Side-chain swaps in an antibody Fv against a BamA POTRA domain

The target is a POTRA domain of outer membrane protein assembly factor BamA from Haemophilus influenzae.

Target sequence (residues written without a prefix): FVAKDIRVDGVQGDLEQQIRASLPVRAGQRVTDNDVANIVRSLFVSGRFDDVKAHQEGDVLVVSVVAK

Starting Fv (heavy chain H: and light chain L:, each numbered sequentially): VH: QVQLVQSGAEVKKPGSSVKVSCKASGGTSTSYGIHWVRQAPGQGLEWIGRIFPLLGIINYNQKFKGRATITADKSTSTAYMELSSLRSEDTAVYYCARQDLSSGIPFDYWGQGTLVTVSS VL: QIQLTQSPSSLSASVGDRVTITCSASSSVNVVYWYQQKPGKAPKAWIYYTDELESGVPSRFSGSGSGTDYTLTISSLQPEDFATYYCQQESFDYFTFGGGTKVEIK

Modelled complex:
Amino acid sequence: FVAKDIRVDGVQGDLEQQIRASLPVRAGQRVTDNDVANIVRSLFVSGRFDDVKAHQEGDVLVVSVVAK
Amino acid sequence: QVQLVQSGAEVKKPGSSVKVSCKASGGTSTSYGIHWVRQAPGQGLEWIGRIFPLLGIINYNQKFKGRATITADKSTSTAYMELSSLRSEDTAVYYCARQDLSSGIPFDYWGQGTLVTVSS
Amino acid sequence: QIQLTQSPSSLSASVGDRVTITCSASSSVNVVYWYQQKPGKAPKAWIYYTDELESGVPSRFSGSGSGTDYTLTISSLQPEDFATYYCQQESFDYFTFGGGTKVEIK
């Protein structure tokens, strides 16, 4: 799908911004199921989060993390 | 105004290692993704890898996996790239570059480059 | 890994000429980025998101493309435009550059 916006939940500040910067997709770009799987895998193996999820809400990509 | 200042030129023997530093003098390099890119004389740009210091993610070009080590020191706002088992083909200018935080804009600031010469 | 092939590898053109540089990806990408590099200097970000000019880039530059085929165009070449231009793609966990296109002024 084409993500008109990207939302990051569960953190704020510079860590949120690094999560945004680490994503291979930007607002207005196509997001594939492989992109979603890769985002979740990368953030989880970073060791910074107890939980990582990513899903589509309408035309928004939502990346949700639970900090350790 | 952000500047990325790299360590000075080095001459190395084959088989040795080099560690290049990259310090943000006008901001916090550890708040950004920091990339390492090299350019052999007369050749194109080659991506080595990147680090997101706060997130703790490091990615390498597979060509350099096992030889390149990228680190960052938040207290000094300095990123490092170490390349081991040097060969003459590793002679290049090594750049650090900052990845923009907001939207994934490409490398918006580059260091001045560090010439590494590998010769016997 | 996705590879980028730039064409031509070099060209010579006169002031005022229209110059087109191509960047072909081995598989589909969302966008490409372009850099200008002058001899002895670090590259400069030039075009992002395929067609958005960086601040200070002259309007004679434009970018276009989608999928696997992308272009950088200079509508009226100026003496200060001689440089090497690189395209770049972003994948999930790696980046690749094209081989570069050297633009020389006759």

All structures and binding changes described here come from a computer's assessment of predicted complexes, and none is measured.

Variant 1. The swaps are H:F52L and L:D93N. In the starting design, our first template, H:F52 in CDR-H2 rests against the target's helical Q18, A21 and S22, while L:D93 in CDR-L3 has no steady partner. The modelled interaction gets stronger, and this becomes the template. Leucine keeps the same neighbors, and L:N93 hydrogen-bonds to the backbone of A21, S22 and L23, although H:S31 and H:Q99 lose hydrogen bonds. A likely advantage is that asparagine can donate to backbone carbonyls, which aspartate cannot.

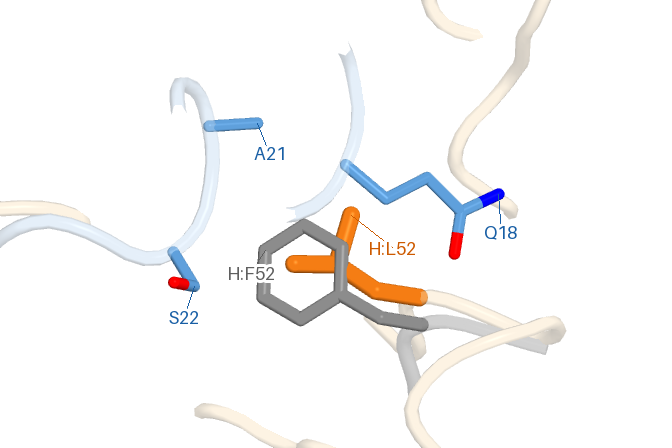
H:F52L beside Q18, A21 and S22, with the old side chain in gray, the new one in orange and target residues in blue. Throughout, dashed lines are the polar contacts of just the one model drawn; a bond that most other predictions lack is treated as absent in the text.

Variant 2. H:L55W replaces a CDR-H2 leucine nestled among L15, Q18, I19 and F49, and H:L101Q replaces a CDR-H3 leucine lying against Q18 and A21. The pair is expected to reduce affinity greatly, so the template stays. No reliable binding pose emerges, leaving no contacts to inspect. Tryptophan may fit poorly in a largely hydrophobic patch that accommodates leucine.

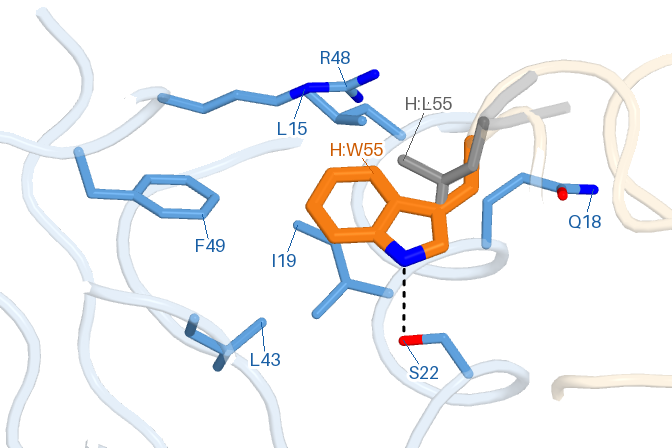
H:L55W with L15, Q18, I19, S22, L43, R48 and F49, the old binder overlaid on the new pose.

Variant 3. H:T30S trims a CDR-H1 residue that grazes D14, and L:V31L enlarges a CDR-L1 residue with no lasting target contact. Predicted affinity is essentially unchanged, and neither swap is kept. H:S31 gains a hydrogen bond to Q18, and H:K74 no longer sits near the like-charged R48. The swapped positions remain peripheral, which probably explains their tolerance.

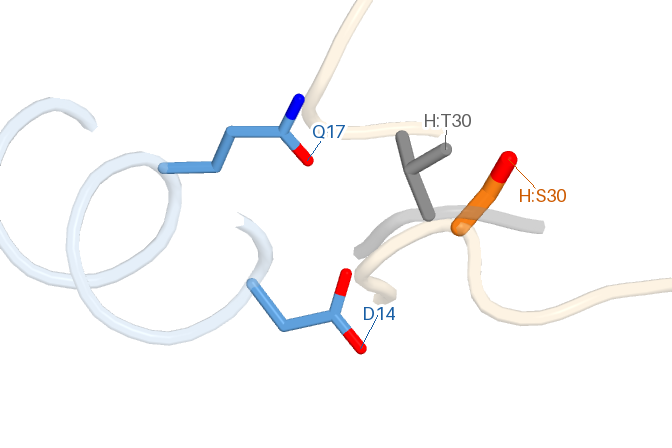
H:T30S with target residues D14 and Q17.

Variant 4. This combines H:P53L, H:L55T and L:E90W. H:P53 brushes Q18, H:L55 occupies the hydrophobic patch, and L:E90 in CDR-L3 forms a salt bridge with R26. The modelled interaction gets much weaker, and the template is retained. The Fv cannot be placed with confidence. Threonine offers less nonpolar surface than leucine and tryptophan cannot form a salt bridge, so either could contribute, as could losing proline's restraint on the loop.

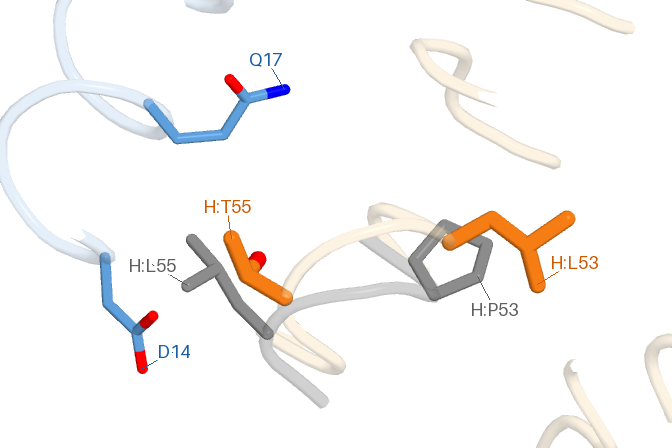
H:L55T and H:P53L with D14 and Q17, the old binder overlaid on the new pose.

Variant 5. H:T30S returns alongside L:N30Y and L:F92S. H:T30 grazes D14, L:N30 in CDR-L1 has no steady contact, and L:F92 in CDR-L3 skims P24 and Q29. Together they are expected to enhance affinity, and all three enter the template. L:S92 sits against P24 and hydrogen-bonds to its backbone, while L:Y30 just reaches Q29. H:S30 still only grazes D14, so the light-chain swaps seem the likelier source of the gain.

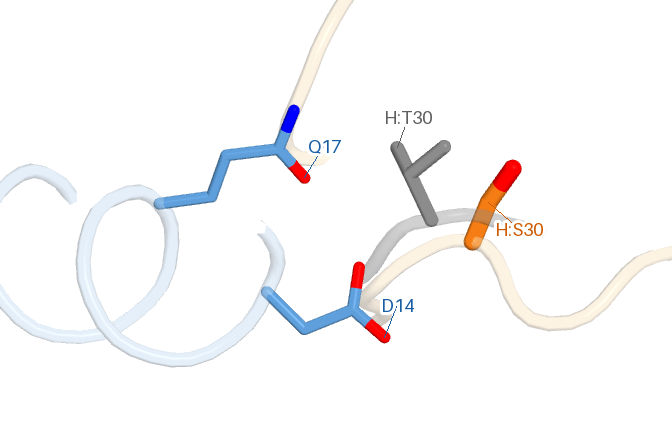
H:T30S shown beside D14 and Q17.

Variant 6. The swaps are H:S30T, H:S102K and L:N93D. The two serines lightly touch D14 and Q17, respectively, while L:N93 hydrogen-bonds to R26 and the backbone of S22 and L23. The modelled interaction weakens, and the template stands. H:T30 gains hydrogen bonds to D14 and Q18, and H:K102 makes only glancing contact, but L:D93 merely rests against P24. Losing the asparagine's bonds plausibly outweighs the heavy-chain gains.

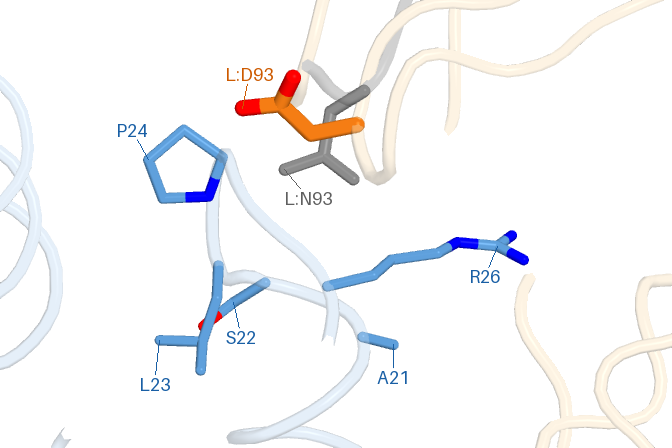
L:N93D with A21, S22, L23, P24 and R26.

Variant 7. H:R50V, H:L55Q and L:E90Y come together. H:R50 in CDR-H2 hydrogen-bonds to the A21 backbone and lies near the like-charged R26, H:L55 sits in the hydrophobic patch, and L:E90 pairs with R26. A large reduction in affinity is expected, and the swaps are dropped. The pose is too uncertain to interpret. Any relief of repulsion may count for little against removing a hydrogen bond, a nonpolar anchor and a salt bridge.

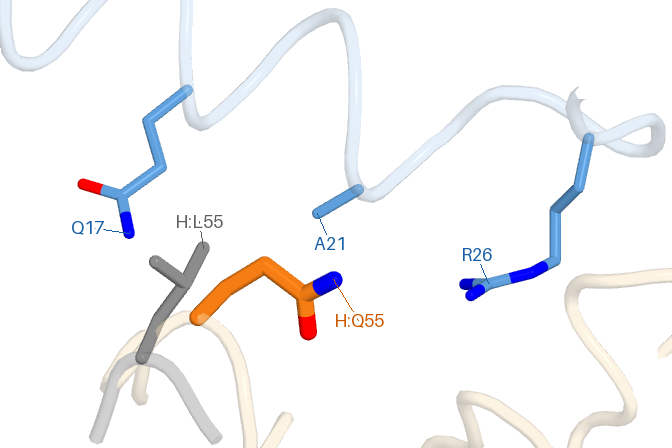
H:L55Q with Q17, A21 and R26, the old binder overlaid on the new pose.

Variant 8. Here the swaps are H:L52S, H:L101Y and L:N93L. H:L52 contacts A21 and S22, H:L101 lies along Q17, Q18 and A21, and L:N93 bonds to S22, L23 and R26. The modelled interaction becomes far weaker, leaving the template unchanged. H:S52 hardly reaches the helix, H:Y101 keeps Q18 and A21, and L:L93 touches S22, L23 and P24 without hydrogen bonds. H:R50 also loses its bond to A21. The likely cost is lost packing at H:52 together with unsatisfied backbone groups beside L:93.

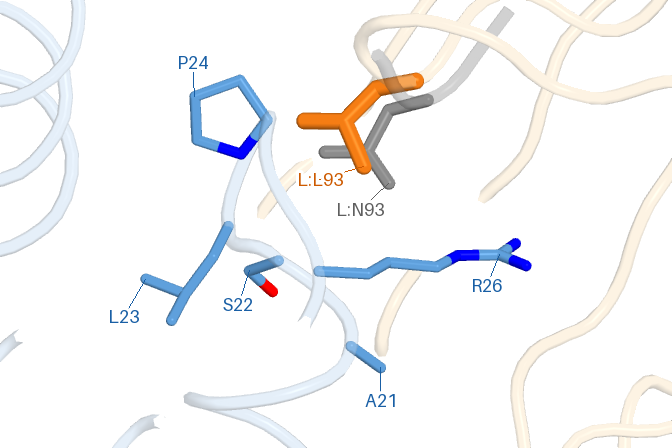
L:N93L with A21, S22, L23, P24 and R26.

Variant 9. This carries H:L54Q, H:G56D and H:L101F. H:L54 in CDR-H2 leans on D14, L15 and Q18, with its backbone bonded to Q18 and R48. H:G56 has no steady contact, and H:L101 lies along the helix. These swaps are expected to reduce affinity sharply and are discarded. H:Q54 keeps the backbone bonds but loses D14 and L15, H:D56 finds no partner, and H:F101 retains leucine's neighbors. Poorer nonpolar packing may be responsible, or the loop may need glycine's conformational freedom.

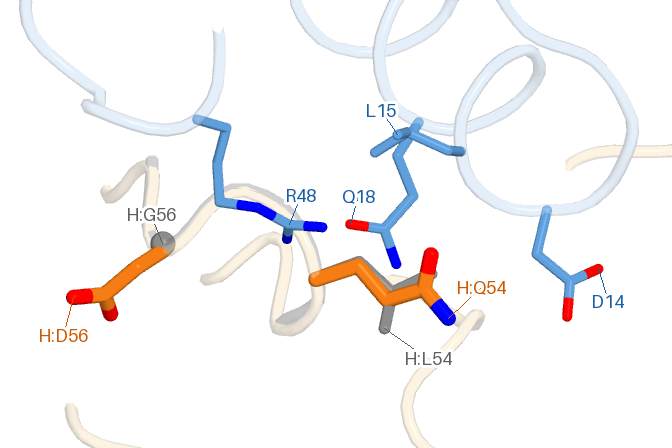
H:L54Q and H:G56D with D14, L15, Q18 and R48.

Variant 10. H:S30K, H:L55K and H:L101N replace, in turn, the serine skimming D14, the leucine in the hydrophobic patch and the leucine along Q17, Q18 and A21. The modelled interaction is much weaker, so the template holds. As with the earlier H:L55 swaps, no dependable pose is found. Burying a lysine charge among L15, I19 and F49 would probably be costly, although its effect is not isolated.

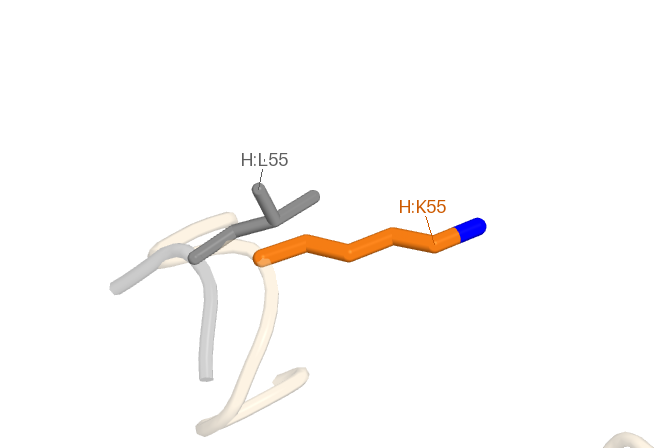
H:L55K, the old binder overlaid on the new pose, with no target residue near enough to draw.

Variant 11. The swaps are H:Y32S, L:V31S and L:E52K. H:Y32 in CDR-H1 bonds to Q18 through its backbone, while L:V31 and the CDR-L2 residue L:E52 lack steady contacts. The set is expected to enhance affinity slightly and becomes the template. H:S32 only brushes Q18, and neither new light-chain residue engages the target. Elsewhere, the H:S30 backbone bonds to Q18 and L:Y30 bonds to the R30 backbone, suggesting an indirect benefit as the loops resettle.

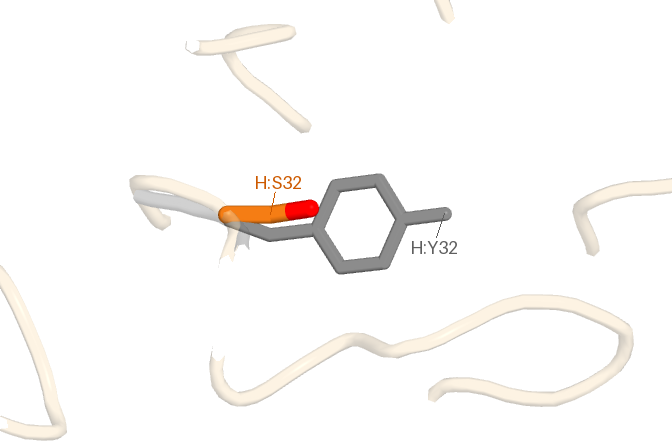
H:Y32S, with no target residue near enough to draw.

Variant 12. H:S32Y, L:Y30N and L:N93D restore three starting residues. H:S32 brushes Q18, L:Y30 lies against Q29 and bonds to the R30 backbone, and L:N93 bonds to S22, L23 and R26. The modelled interaction weakens greatly, and the template is kept. H:Y32 regains its backbone bond to Q18, but L:N30 loses hold of the strand and L:D93 makes only faint contacts. The two light-chain losses probably dominate.

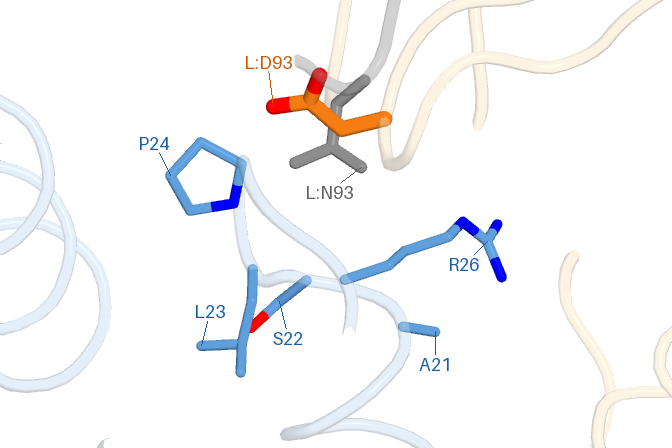
L:N93D beside A21, S22, L23, P24 and R26.

Variant 13. H:Q99G, H:D100G and H:S102K all fall in CDR-H3. Of the old residues, only H:S102 reaches the target, grazing Q17. The modelled interaction gets stronger, making this the template. None of the new residues has a steady target contact. H:L52 gains packing against Q18, while H:L55, H:I57 and H:L101 give up some contact. These changes do not explain the gain, though the glycines might let the loop adopt a more favorable shape.

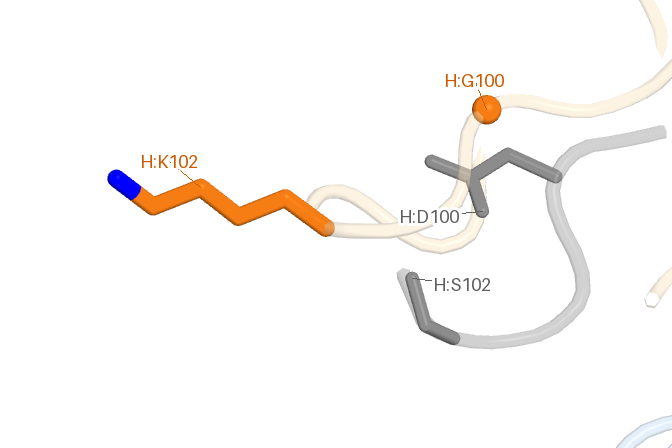
H:S102K and H:D100G, the old binder overlaid on the new pose, with no target residue within drawing range.

Variant 14. This joins H:S29H, H:S30E and H:L54Q. H:S29 hydrogen-bonds to D14, H:S30 skims it, and H:L54 covers D14, L15 and Q18. The combination is expected to reduce affinity and is not adopted. Histidine loses the hydrogen bond, glutamate puts a negative charge beside D14, and L:N93 loses its bond to L23. H:Q54 keeps leucine's contacts, so the changes around D14 offer the clearest explanation, though glutamine may also suit L15 less well.

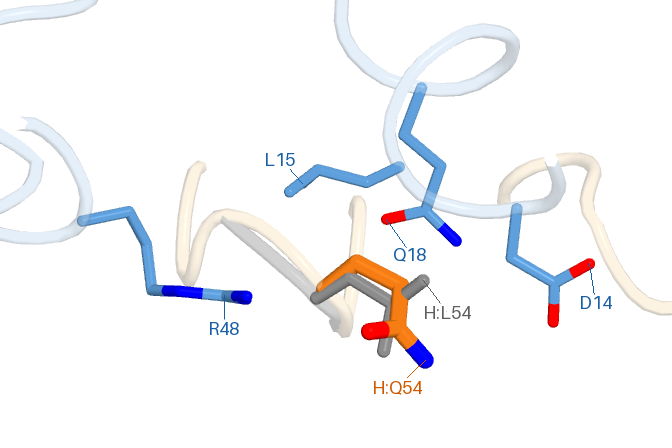
H:L54Q with D14, L15, Q18 and R48.

Variant 15. The swaps are H:S30N, H:L52Q and H:P53Y. H:S30 grazes D14, H:L52 rests on Q18, A21 and S22, and H:P53 lightly touches Q18 and R48. A much weaker modelled interaction leaves the template in place. The pose shifts: H:Q52 keeps only S22, H:N30 and H:Y53 have no steady partners, and H:R50 loses its bond to A21. H:L54 and H:L55 acquire new neighbors. Replacing the leucine and proline plausibly disturbs how CDR-H2 sits on the helix.

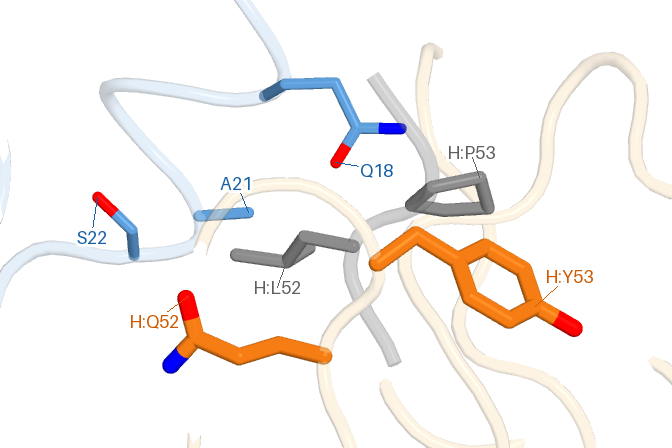
H:L52Q and H:P53Y with Q18, A21 and S22.

Variant 16. L:Y30D replaces the tyrosine engaging Q29 and R30, and L:N93S shortens the asparagine bonded to S22, L23 and R26. The pair is expected to reduce affinity greatly, and neither is kept. L:D30 contacts and hydrogen-bonds to Q29 but loses R30, while L:S93 only skims A21, S22 and L23. Serine is polar, but it probably lacks the reach and geometry to reproduce the amide's bonds.

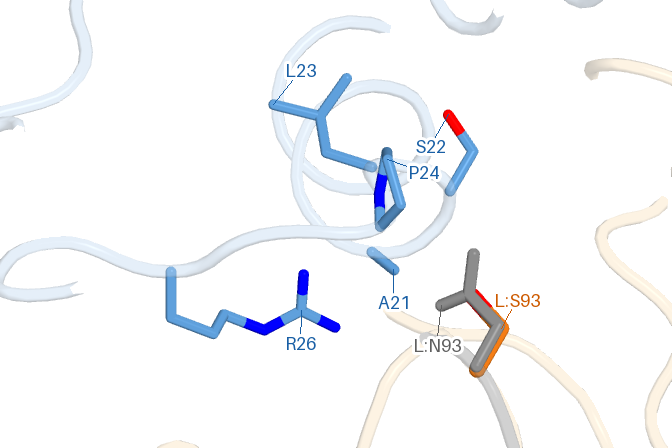
L:N93S with A21, S22, L23, P24 and R26.

Variant 17. This brings H:S31Y, L:Y30T and L:S92M. H:S31 sits against Q17, L:Y30 engages Q29 and R30, and L:S92 now only grazes P24. The modelled interaction gets weaker, so the template remains. H:Y31 makes glancing contacts with D14, Q17 and Q18, L:T30 hydrogen-bonds to Q29, and L:M92 rests on P24. These apparently fail to make up for the lost Q17 packing and the light-chain tyrosine's hold on the strand.

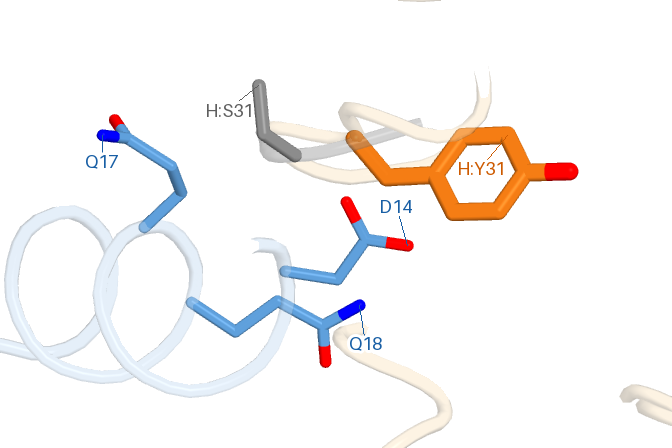
H:S31Y with D14, Q17 and Q18.

The best design overall is variant 13, which has a confidently predicted interface and is expected to bind much more strongly than the starting Fv. It carries H:T30S, H:Y32S, H:F52L, H:Q99G, H:D100G and H:S102K, together with L:N30Y, L:V31S, L:E52K, L:F92S and L:D93N.

Final sequence: VH: QVQLVQSGAEVKKPGSSVKVSCKASGGTSSSSGIHWVRQAPGQGLEWIGRILPLLGIINYNQKFKGRATITADKSTSTAYMELSSLRSEDTAVYYCARGGLKSGIPFDYWGQGTLVTVSS VL: QIQLTQSPSSLSASVGDRVTITCSASSSVYSVYWYQQKPGKAPKAWIYYTDKLESGVPSRFSGSGSGTDYTLTISSLQPEDFATYYCQQESSNYFTFGGGTKVEIK

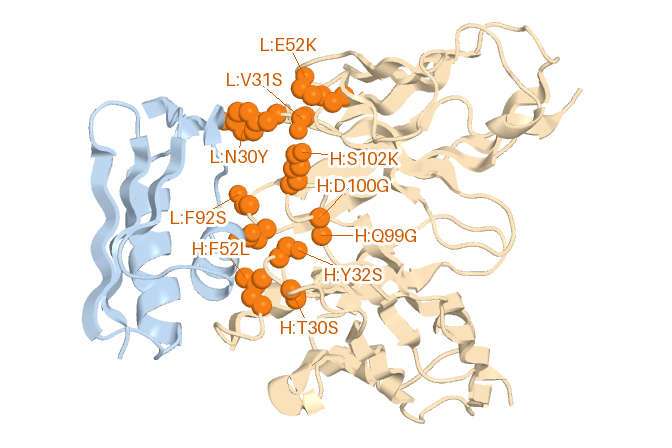
The whole final complex, with the target in pale blue, the binder in pale orange and side chains that differ from the start as orange spheres.

What this target wants must be inferred from patterns, because every variant changes several residues. On the heavy chain, the predictions favor medium-sized nonpolar side chains in CDR-H2: H:L55 against L15, Q18, I19, L43 and F49, with H:L52 and H:L54 along the same helical face. Every variant replacing H:L55, whether with a bulky, polar or charged residue, lacks a reliable pose. They also favor keeping H:R50, H:P53 and H:L101, and small polar residues at H:29 to H:31, near D14 and Q17.

On the light chain, the predictions favor specific polar partners: an amide at L:93 for R26 and the S22 and L23 backbone, a carboxylate at L:90 for R26, and a tyrosine at L:30 that reaches both Q29 and the R30 backbone. They argue against aspartate, serine or leucine at L:93, shorter side chains at L:30, polar replacements for the CDR-H2 leucines, and a negative charge beside the target's D14.